A helical minibinder against a Deinococcus Nudix hydrolase domain

The surface covered by the binder lay on a Nudix hydrolase domain-containing protein from Deinococcus. It comprised a helix bearing a tryptophan among charged side chains, together with the neighboring loops. All structures and binding effects described here were inferred by computation, and none was measured.

Target sequence: MRNLLVWVVVQDEGGRVLLGRRDGSAYGHGLWGLPGGGVERGEGLPEAAAREVWEETGLSLDPAGLSLLGVRRYEVDGAQGTDFLFRTLAWEGEPQPLHKTSEVAWFAPDALPADALPWIAPLLDAHLRRGARLTEQLRDVREARVIA

Starting binder sequence: NLRMIGMQMKFVVRVYGELAEEFSRVLAELINGEGSGRTPAQLIAELRVLAKKMAILAKKYPQLARKRARELRRELRARQ

The predicted pose of the binder on its target:
């Protein structure tokens, strides 16, 4: 089965990004990750991104205000899929740990915590810092091959 | 839009229920003194986290209901 996921870079004026500590999920429990998740039947990608941020952190986003940073294709550890990475610079509310989230905090994108999901730092380096549009992660999540 | 608001309202109801069930389990462990081996201080801290999440969701529901009502009125006026 191929996963279809959205992830959202919520970025403040200082350039820091919002992470949530995962809780109650089969994947990555206790590790920091981006807000995000699966796309529901009949749901558009920006709407899924806004919904996941709202569910996990309580922040309200306008889907029209999201920009696409890039697409990640991966095949590692018996899982495969396609991730759409969005960014917003605008939201309403203060982030709070809600659904399947035990903490929320802001981090510099080049200084993520040691207990972050290992594929996030290379993803941010490629798509956020360097402006890549498409990456692949095959076999090693710590390396993101830039396609475009 | 009305569909997104409706999905948000359904989410609030479902997740509030999940949190209330977890709150009851943690409270029972505190009262009965047996369970996972967590200390009373840890259990109280967990109860506070659960109660805070429940309070946030409880506050969002009437806000979503008001937002839905406003959107419905806007659509009705647009038909006139």
């Amino acid at each position: 089965m191929r996963n279809l996921l959205v992830w959202v870079v919520v970025q403040d004026e200082g350039g820091r990004v919002l992470l949530g500590r995962r809780d109650g999920s089969a994947y990555g429990h206790g590790l920091w990750g981006l807000p995000g998740g699966g796309v529901e039947r009949g749901e558009g990608l920006p709407e899924a991104a806004a919904r996941e941020v709202w569910e996990e952190t309580g922040l309200s986003l306008d889907p029209a205000g999201l920009s696409l940073l890039g697409v990640r294709r991966y095949e590692v550890d018996g899982a495969q899929g396609t991730d759409f990475l969005f960014r917003t610079l605008a939201w309403e509310g203060e982030p709070q740990p809600l659904h399947k989230t035990s903490e929320v905090a802001w981090f510099a994108p080049d200084a993520l915590p040691a207990d972050a999901l290992p594929w996030i730092a290379p993803l941010l380096d490629a798509h956020l810092r360097r402006g890549a549009r498409l990456t692949e992660q095959l076999r090693d999540v710590r390396e993101a091959r830039v396609i475009a | 839009n009305l569909r997104m608001i409706g999905m948000q309202m359904k989410f609030v109801v479902r997740v509030y229920g999940e949190l209330a069930e977890e709150f009851s389990r943690v409270l029972a462990e505190l009262i009965n003194g047996e369970g996972s081996g967590r200390t009373p201080a840890q259990l109280i801290a967990e109860l506070r986290v659960l109660a805070k999440k429940m309070a946030i969701l409880a506050k969002k529901y009437p806000q979503l209901a008001r937002k839905r009502a406003r959107e419905l009125r806007r659509e009705l006026r647009a038909r006139q």

On the binder's first helix, Q8, F11 and V12 gathered around target W54, V15 lay against target H99, and R3 hydrogen-bonded to the backbone of target G42. On the second, K53 and I56 met the target loop around L98, while L64 rested on W54. Each design was compared with the best so far, called the template, and every swap was in the binder.

The first design combined M7K, Q8F and F11N, and predicted affinity decreased. Q8 and F11 had both leaned on target W54, with F11 also covering E55 and H99. The variant could not be placed reliably, so the loss of this packing was only a plausible cause.

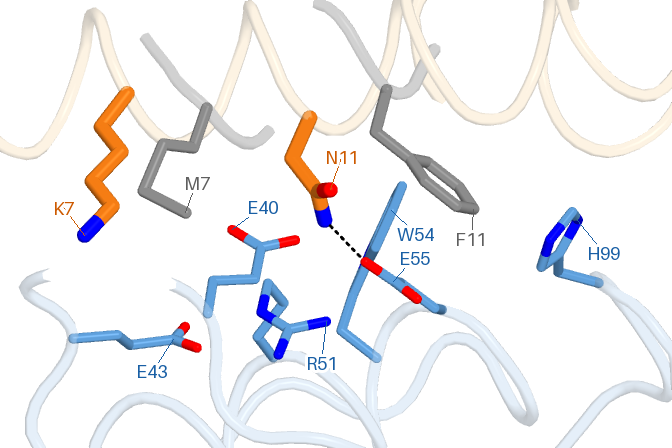
F11N and M7K are shown near target R51, W54 and E55, with old side chains gray, new ones orange and target residues blue. Dashes in these pictures mark polar contacts in a single prediction; the text goes by what most predictions agree on, which may be fewer bonds.

With F11L, K60Q and L64F, predicted affinity fell sharply. All three original residues had bordered target W54, although K60 only grazed it. No dependable complex emerged, but moving aromatic bulk from one helix to the other may have spoiled the fit around the indole ring.

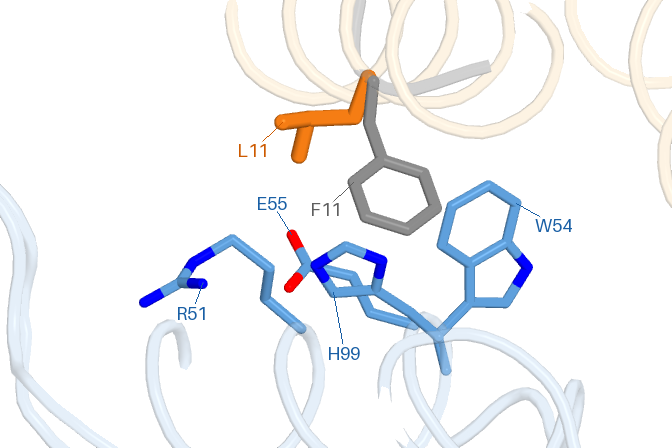
F11L is overlaid on the template's pose beside target W54, E55 and H99.

Pairing F11M with R14A gave a much poorer predicted binder. A flexible chain replaced the ring lying on target W54, E55 and H99, and an arginine that brushed H99 was cut back. The binding mode became uncertain, and the two effects could not be separated.

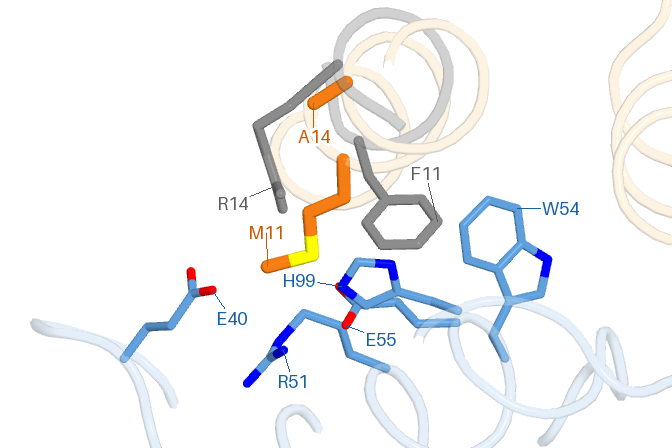
F11M and R14A are superimposed on the template's pose near target E40, W54 and H99.

The design carrying R3E, R14I and K52N came out behind in the prediction. Of the three original residues, only R3 had held a firm contact, its bond to target G42. The new contacts were unresolved, though losing three positive charges and adding a negative one would be expected to suit this glutamate-rich surface poorly.

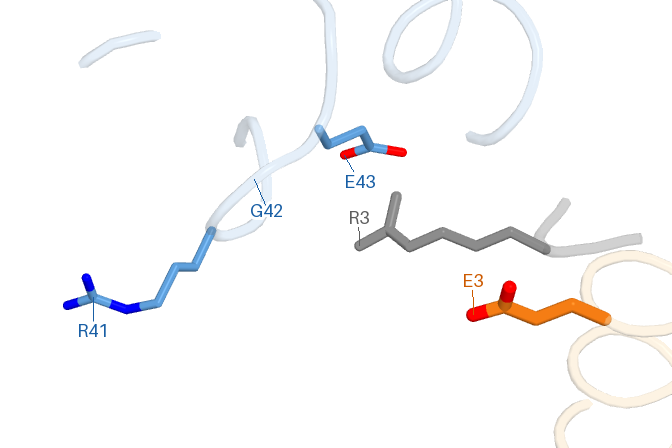
R3E is shown beside target R41, G42 and E43.

M7R and L64M together left predicted affinity essentially unchanged. R7 formed a salt bridge with target E43, which methionine had only skimmed, and M64 lay on target W54 as leucine had. The added ion pair brought no evident net benefit, and the starting sequence remained the template.

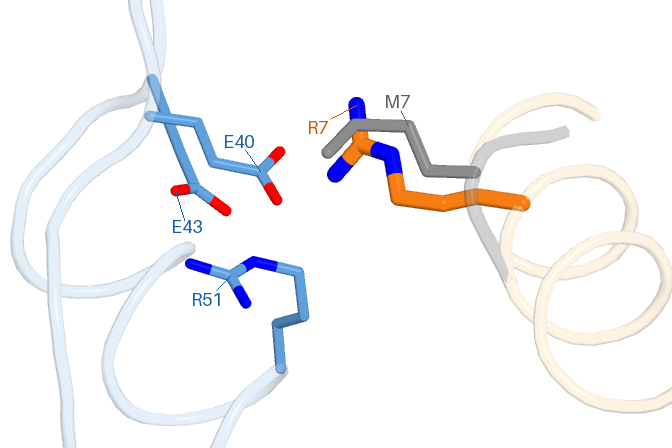
M7R is shown with target E40, E43 and R51.

When M4L and V12T were made in the first helix, predicted affinity increased. Threonine resembles valine in size but carries a hydroxyl, and T12 hydrogen-bonded to target W54 where valine had simply packed. L4 lightly met the target stretch from S60 to P63, whereas M4 had lacked a steady partner. Elsewhere, Q8 gained a hydrogen bond to target S60, R14 paired with target E40, and F11 shifted from target W54 and H99 onto R51. The gain may therefore have reflected a broader resettling of the helix. This design became the template.

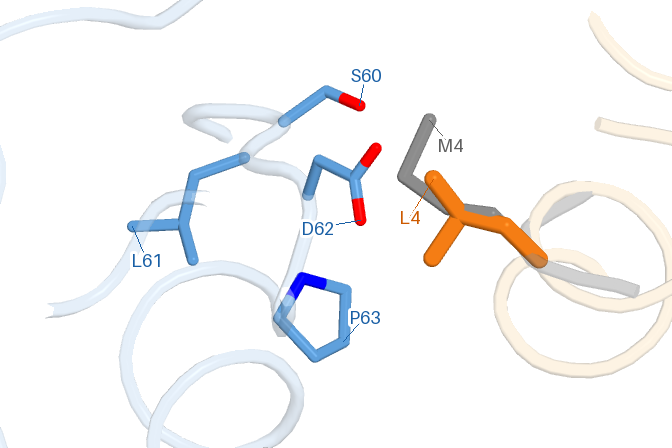
M4L is shown near target S60 to P63, with the earlier binder laid onto the new pose.

The combination of L4I and K53M was computed to be strongly unfavorable. K53 had lain along target L98 and donated hydrogen bonds to the backbone of L98 and T101, which a methionine side chain cannot do. Without a trustworthy structure, that loss seemed a likelier cause than the change at the lightly engaged position 4.

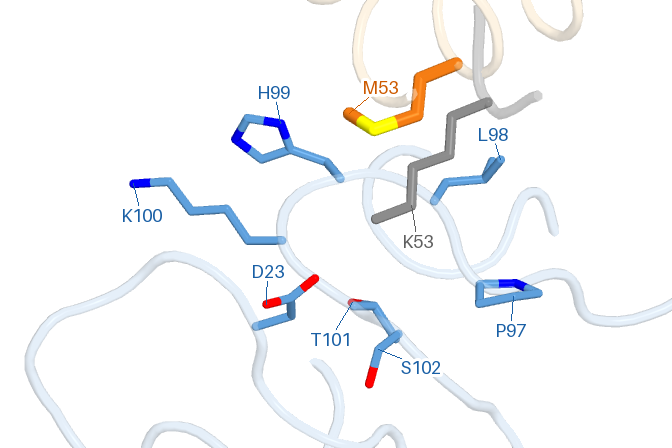
K53M is shown against the target loop from P97 to S102.

A design with L4I, F11S and V49N came out ahead in the prediction. I4 settled against target D62 and P63, closer than leucine had. S11 exchanged the phenylalanine's contact with target R51 for packing and a hydrogen bond with E55, while binder M7 took up the contact with R51. N49 just reached target D23. A small hydroxyl plausibly suited the carboxylate of E55, though no swap was tested alone. All three were carried forward, and the tolerance of I4 pointed further to K53M as the preceding design's liability.

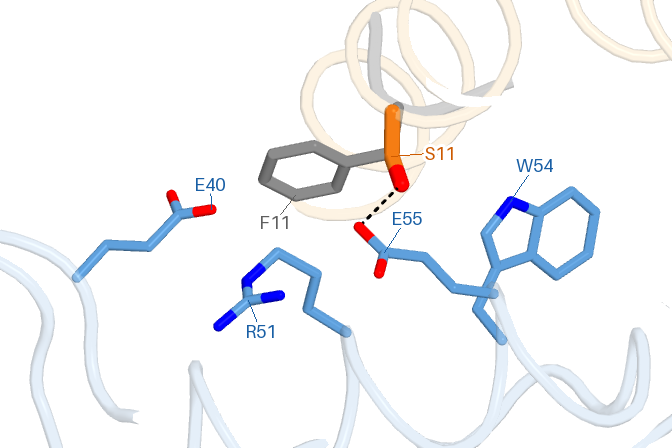
F11S is shown among target R51, W54 and E55.

Next came I4L and E46R, with which predicted affinity rose. On the second helix, E46 had held a negative charge near target D23, and arginine turned that repulsion into a salt bridge. Because L4 returned to a looser contact near target P63, the charge reversal was the more probable source of the gain. Both swaps entered the template.

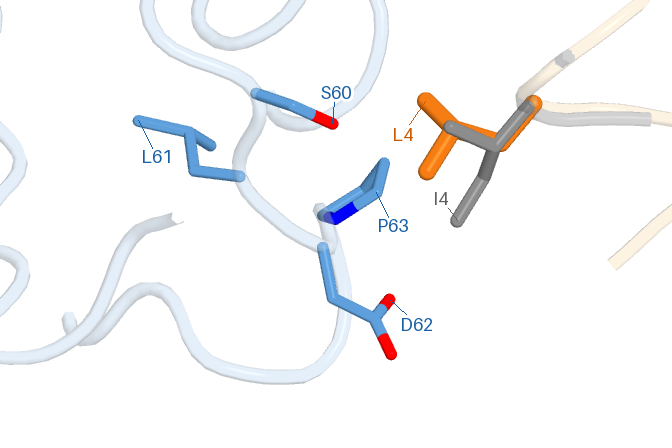
I4L is shown beside target S60, L61, D62 and P63.

A20S, N49V and K60L produced a far poorer predicted binder. Neither A20 nor N49 had a persistent target contact in the template, but K60 lay against target W54. Branched leucine may have been unable to stand in for the long, charged lysine, although the variant's placement was too doubtful to show this.

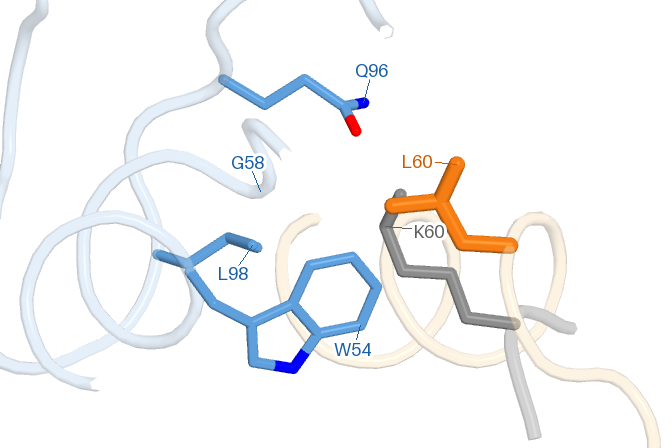
K60L is overlaid on the template's pose near target W54, G58 and Q96.

After Q8I, R14E and V15Q, predicted affinity decreased greatly. Q8 had bonded to target S60, R14 had by now formed a salt bridge with target E55 despite the nearby R51, and V15 had covered E55 and H99. No reliable pose was obtained, but isoleucine lacks a side-chain hydrogen-bonding group, and glutamate would be expected to repel E55.

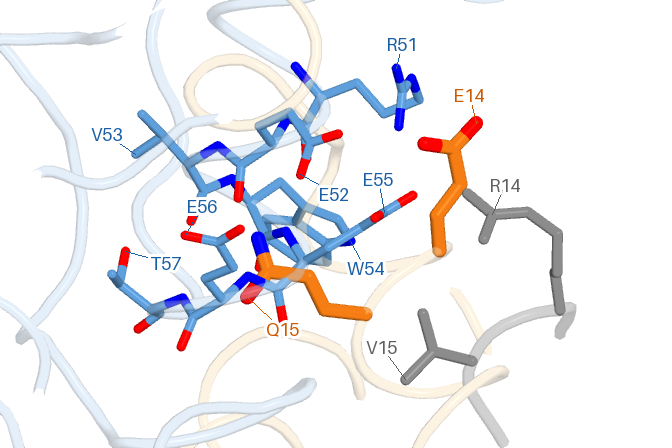
R14E and V15Q are laid onto the template's pose along target R51 to T57.

The set S11F, R14H and V15P came out far behind in the prediction. It altered three residues that had all touched target E55, and left the complex poorly defined. Proline may also have distorted the first helix, since it cannot donate a backbone hydrogen bond. Phenylalanine had been accommodated at position 11 in earlier templates, making it a less obvious culprit.

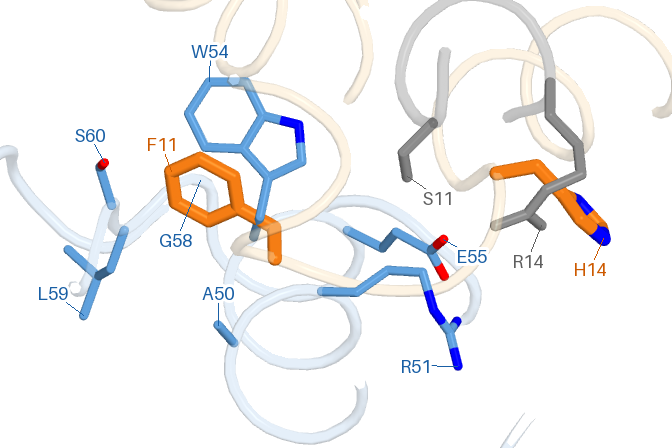
R14H and S11F are superimposed on the template's pose by target R51, W54 and E55.

Introducing M7N and Q8N was computed to be unfavorable. N7 lost the methionine's packing against target R51. N8 stayed on target W54 and made a backbone hydrogen bond with it, but no longer bonded to S60. Both side chains had been shortened, which suggested that reach mattered here.

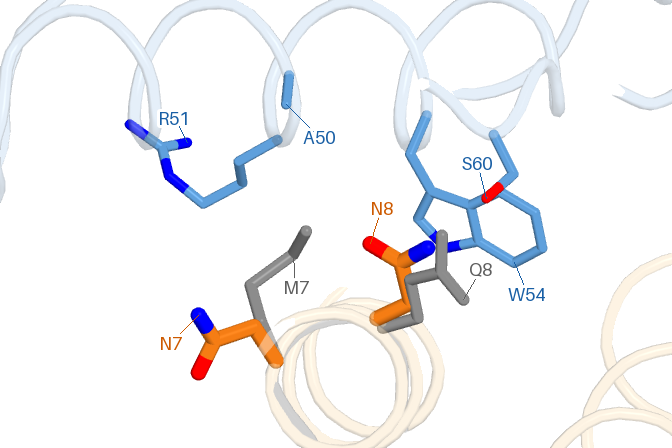
Q8N and M7N are shown with target R51, W54 and S60.

With E18Q and K53R, predicted affinity fell steeply. Q18 preserved the hydrogen bond to target H99. R53 kept the backbone bonds to target L98 and T101, adding a salt bridge to D23 and packing on P97, and binder L57 gained contact with L98. These apparently richer contacts did not explain the result.

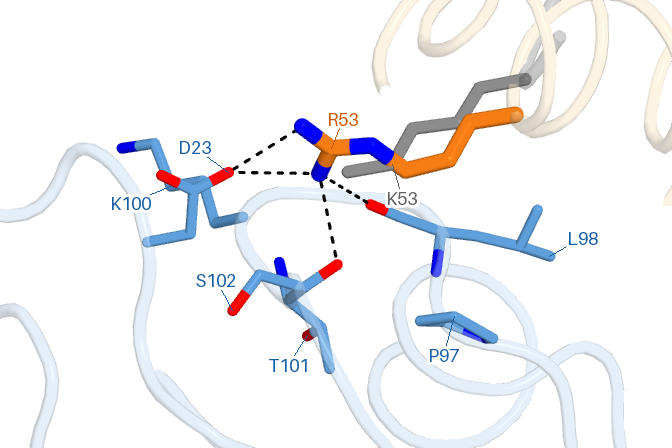
K53R is shown with target D23, P97, L98 and T101.

The swaps K53Y and L64Y made a much poorer predicted binder. Bulky rings replaced both the lysine bonded to the target's L98 and T101 backbone and the leucine on target W54. Lost hydrogen bonds or crowding could have been responsible, but no credible arrangement was available to distinguish them.

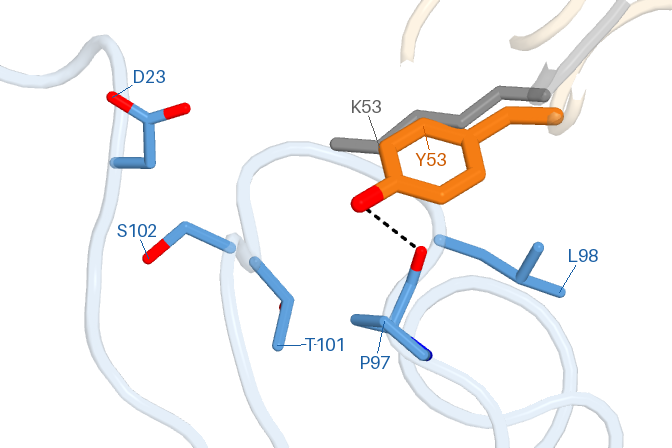
K53Y is shown near target P97, L98 and T101.

R14M with K60R came out about level in the prediction. M14 gave up the salt bridge to target E55, while R60 stayed on target W54 and added hydrogen bonds to Q96 and the G58 backbone. A loss on one helix may have offset a gain on the other, and the template was retained.

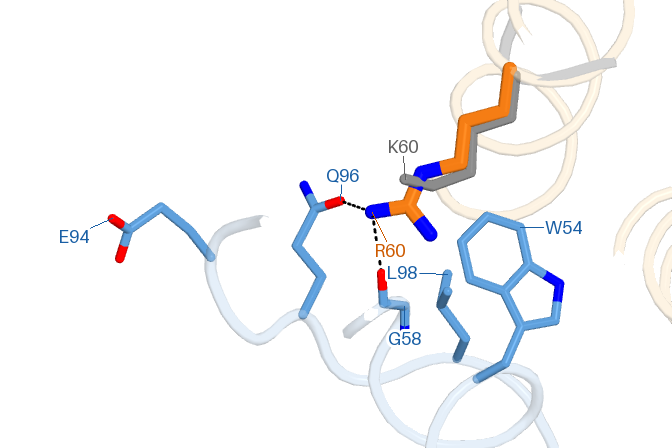
K60R is shown beside target W54, G58 and Q96.

The best design overall carried M4L, F11S, V12T, E46R and V49N, and was a far better predicted binder than the start.

Final binder sequence: NLRLIGMQMKSTVRVYGELAEEFSRVLAELINGEGSGRTPAQLIARLRNLAKKMAILAKKYPQLARKRARELRRELRARQ

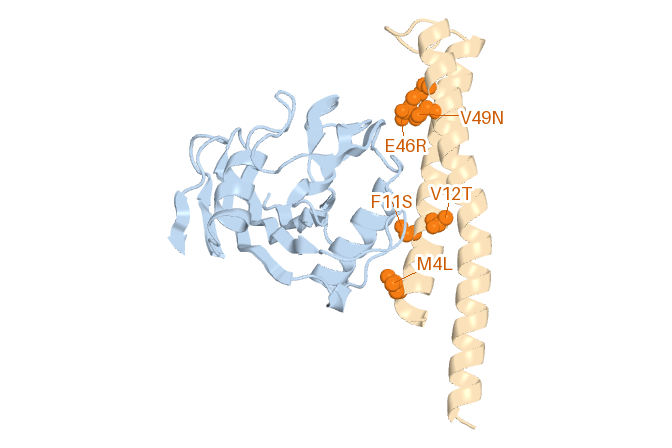
The whole final complex is shown with the target pale blue, the binder pale orange and side chains that differ from the start as orange spheres.

Taken together, the predictions favored a binder that surrounded target W54 with both packing and hydrogen bonds: glutamine at 8, long enough to reach target S60, threonine at 12, a long basic residue at 60, and leucine or methionine at 64. Around target E55 and H99, the preferred binder set was a small hydroxyl at 11, arginine at 14, valine at 15 and glutamate at 18, with methionine at 7 against target R51. On the second helix, it was lysine at 53 for the backbone of target L98 and T101, a hydrophobic residue at 56, and positive charges at 46 and 67 opposite target D23 and E92.

The predictions disfavored every design that replaced K53, even with arginine, or that replaced Q8. They also disfavored designs with acidic residues at 3 or 14, proline or glutamine at 15, uncharged residues at 60, or aromatic rings at 64. Because swaps always came in groups, these preferences were firmer for the combinations than for any single position.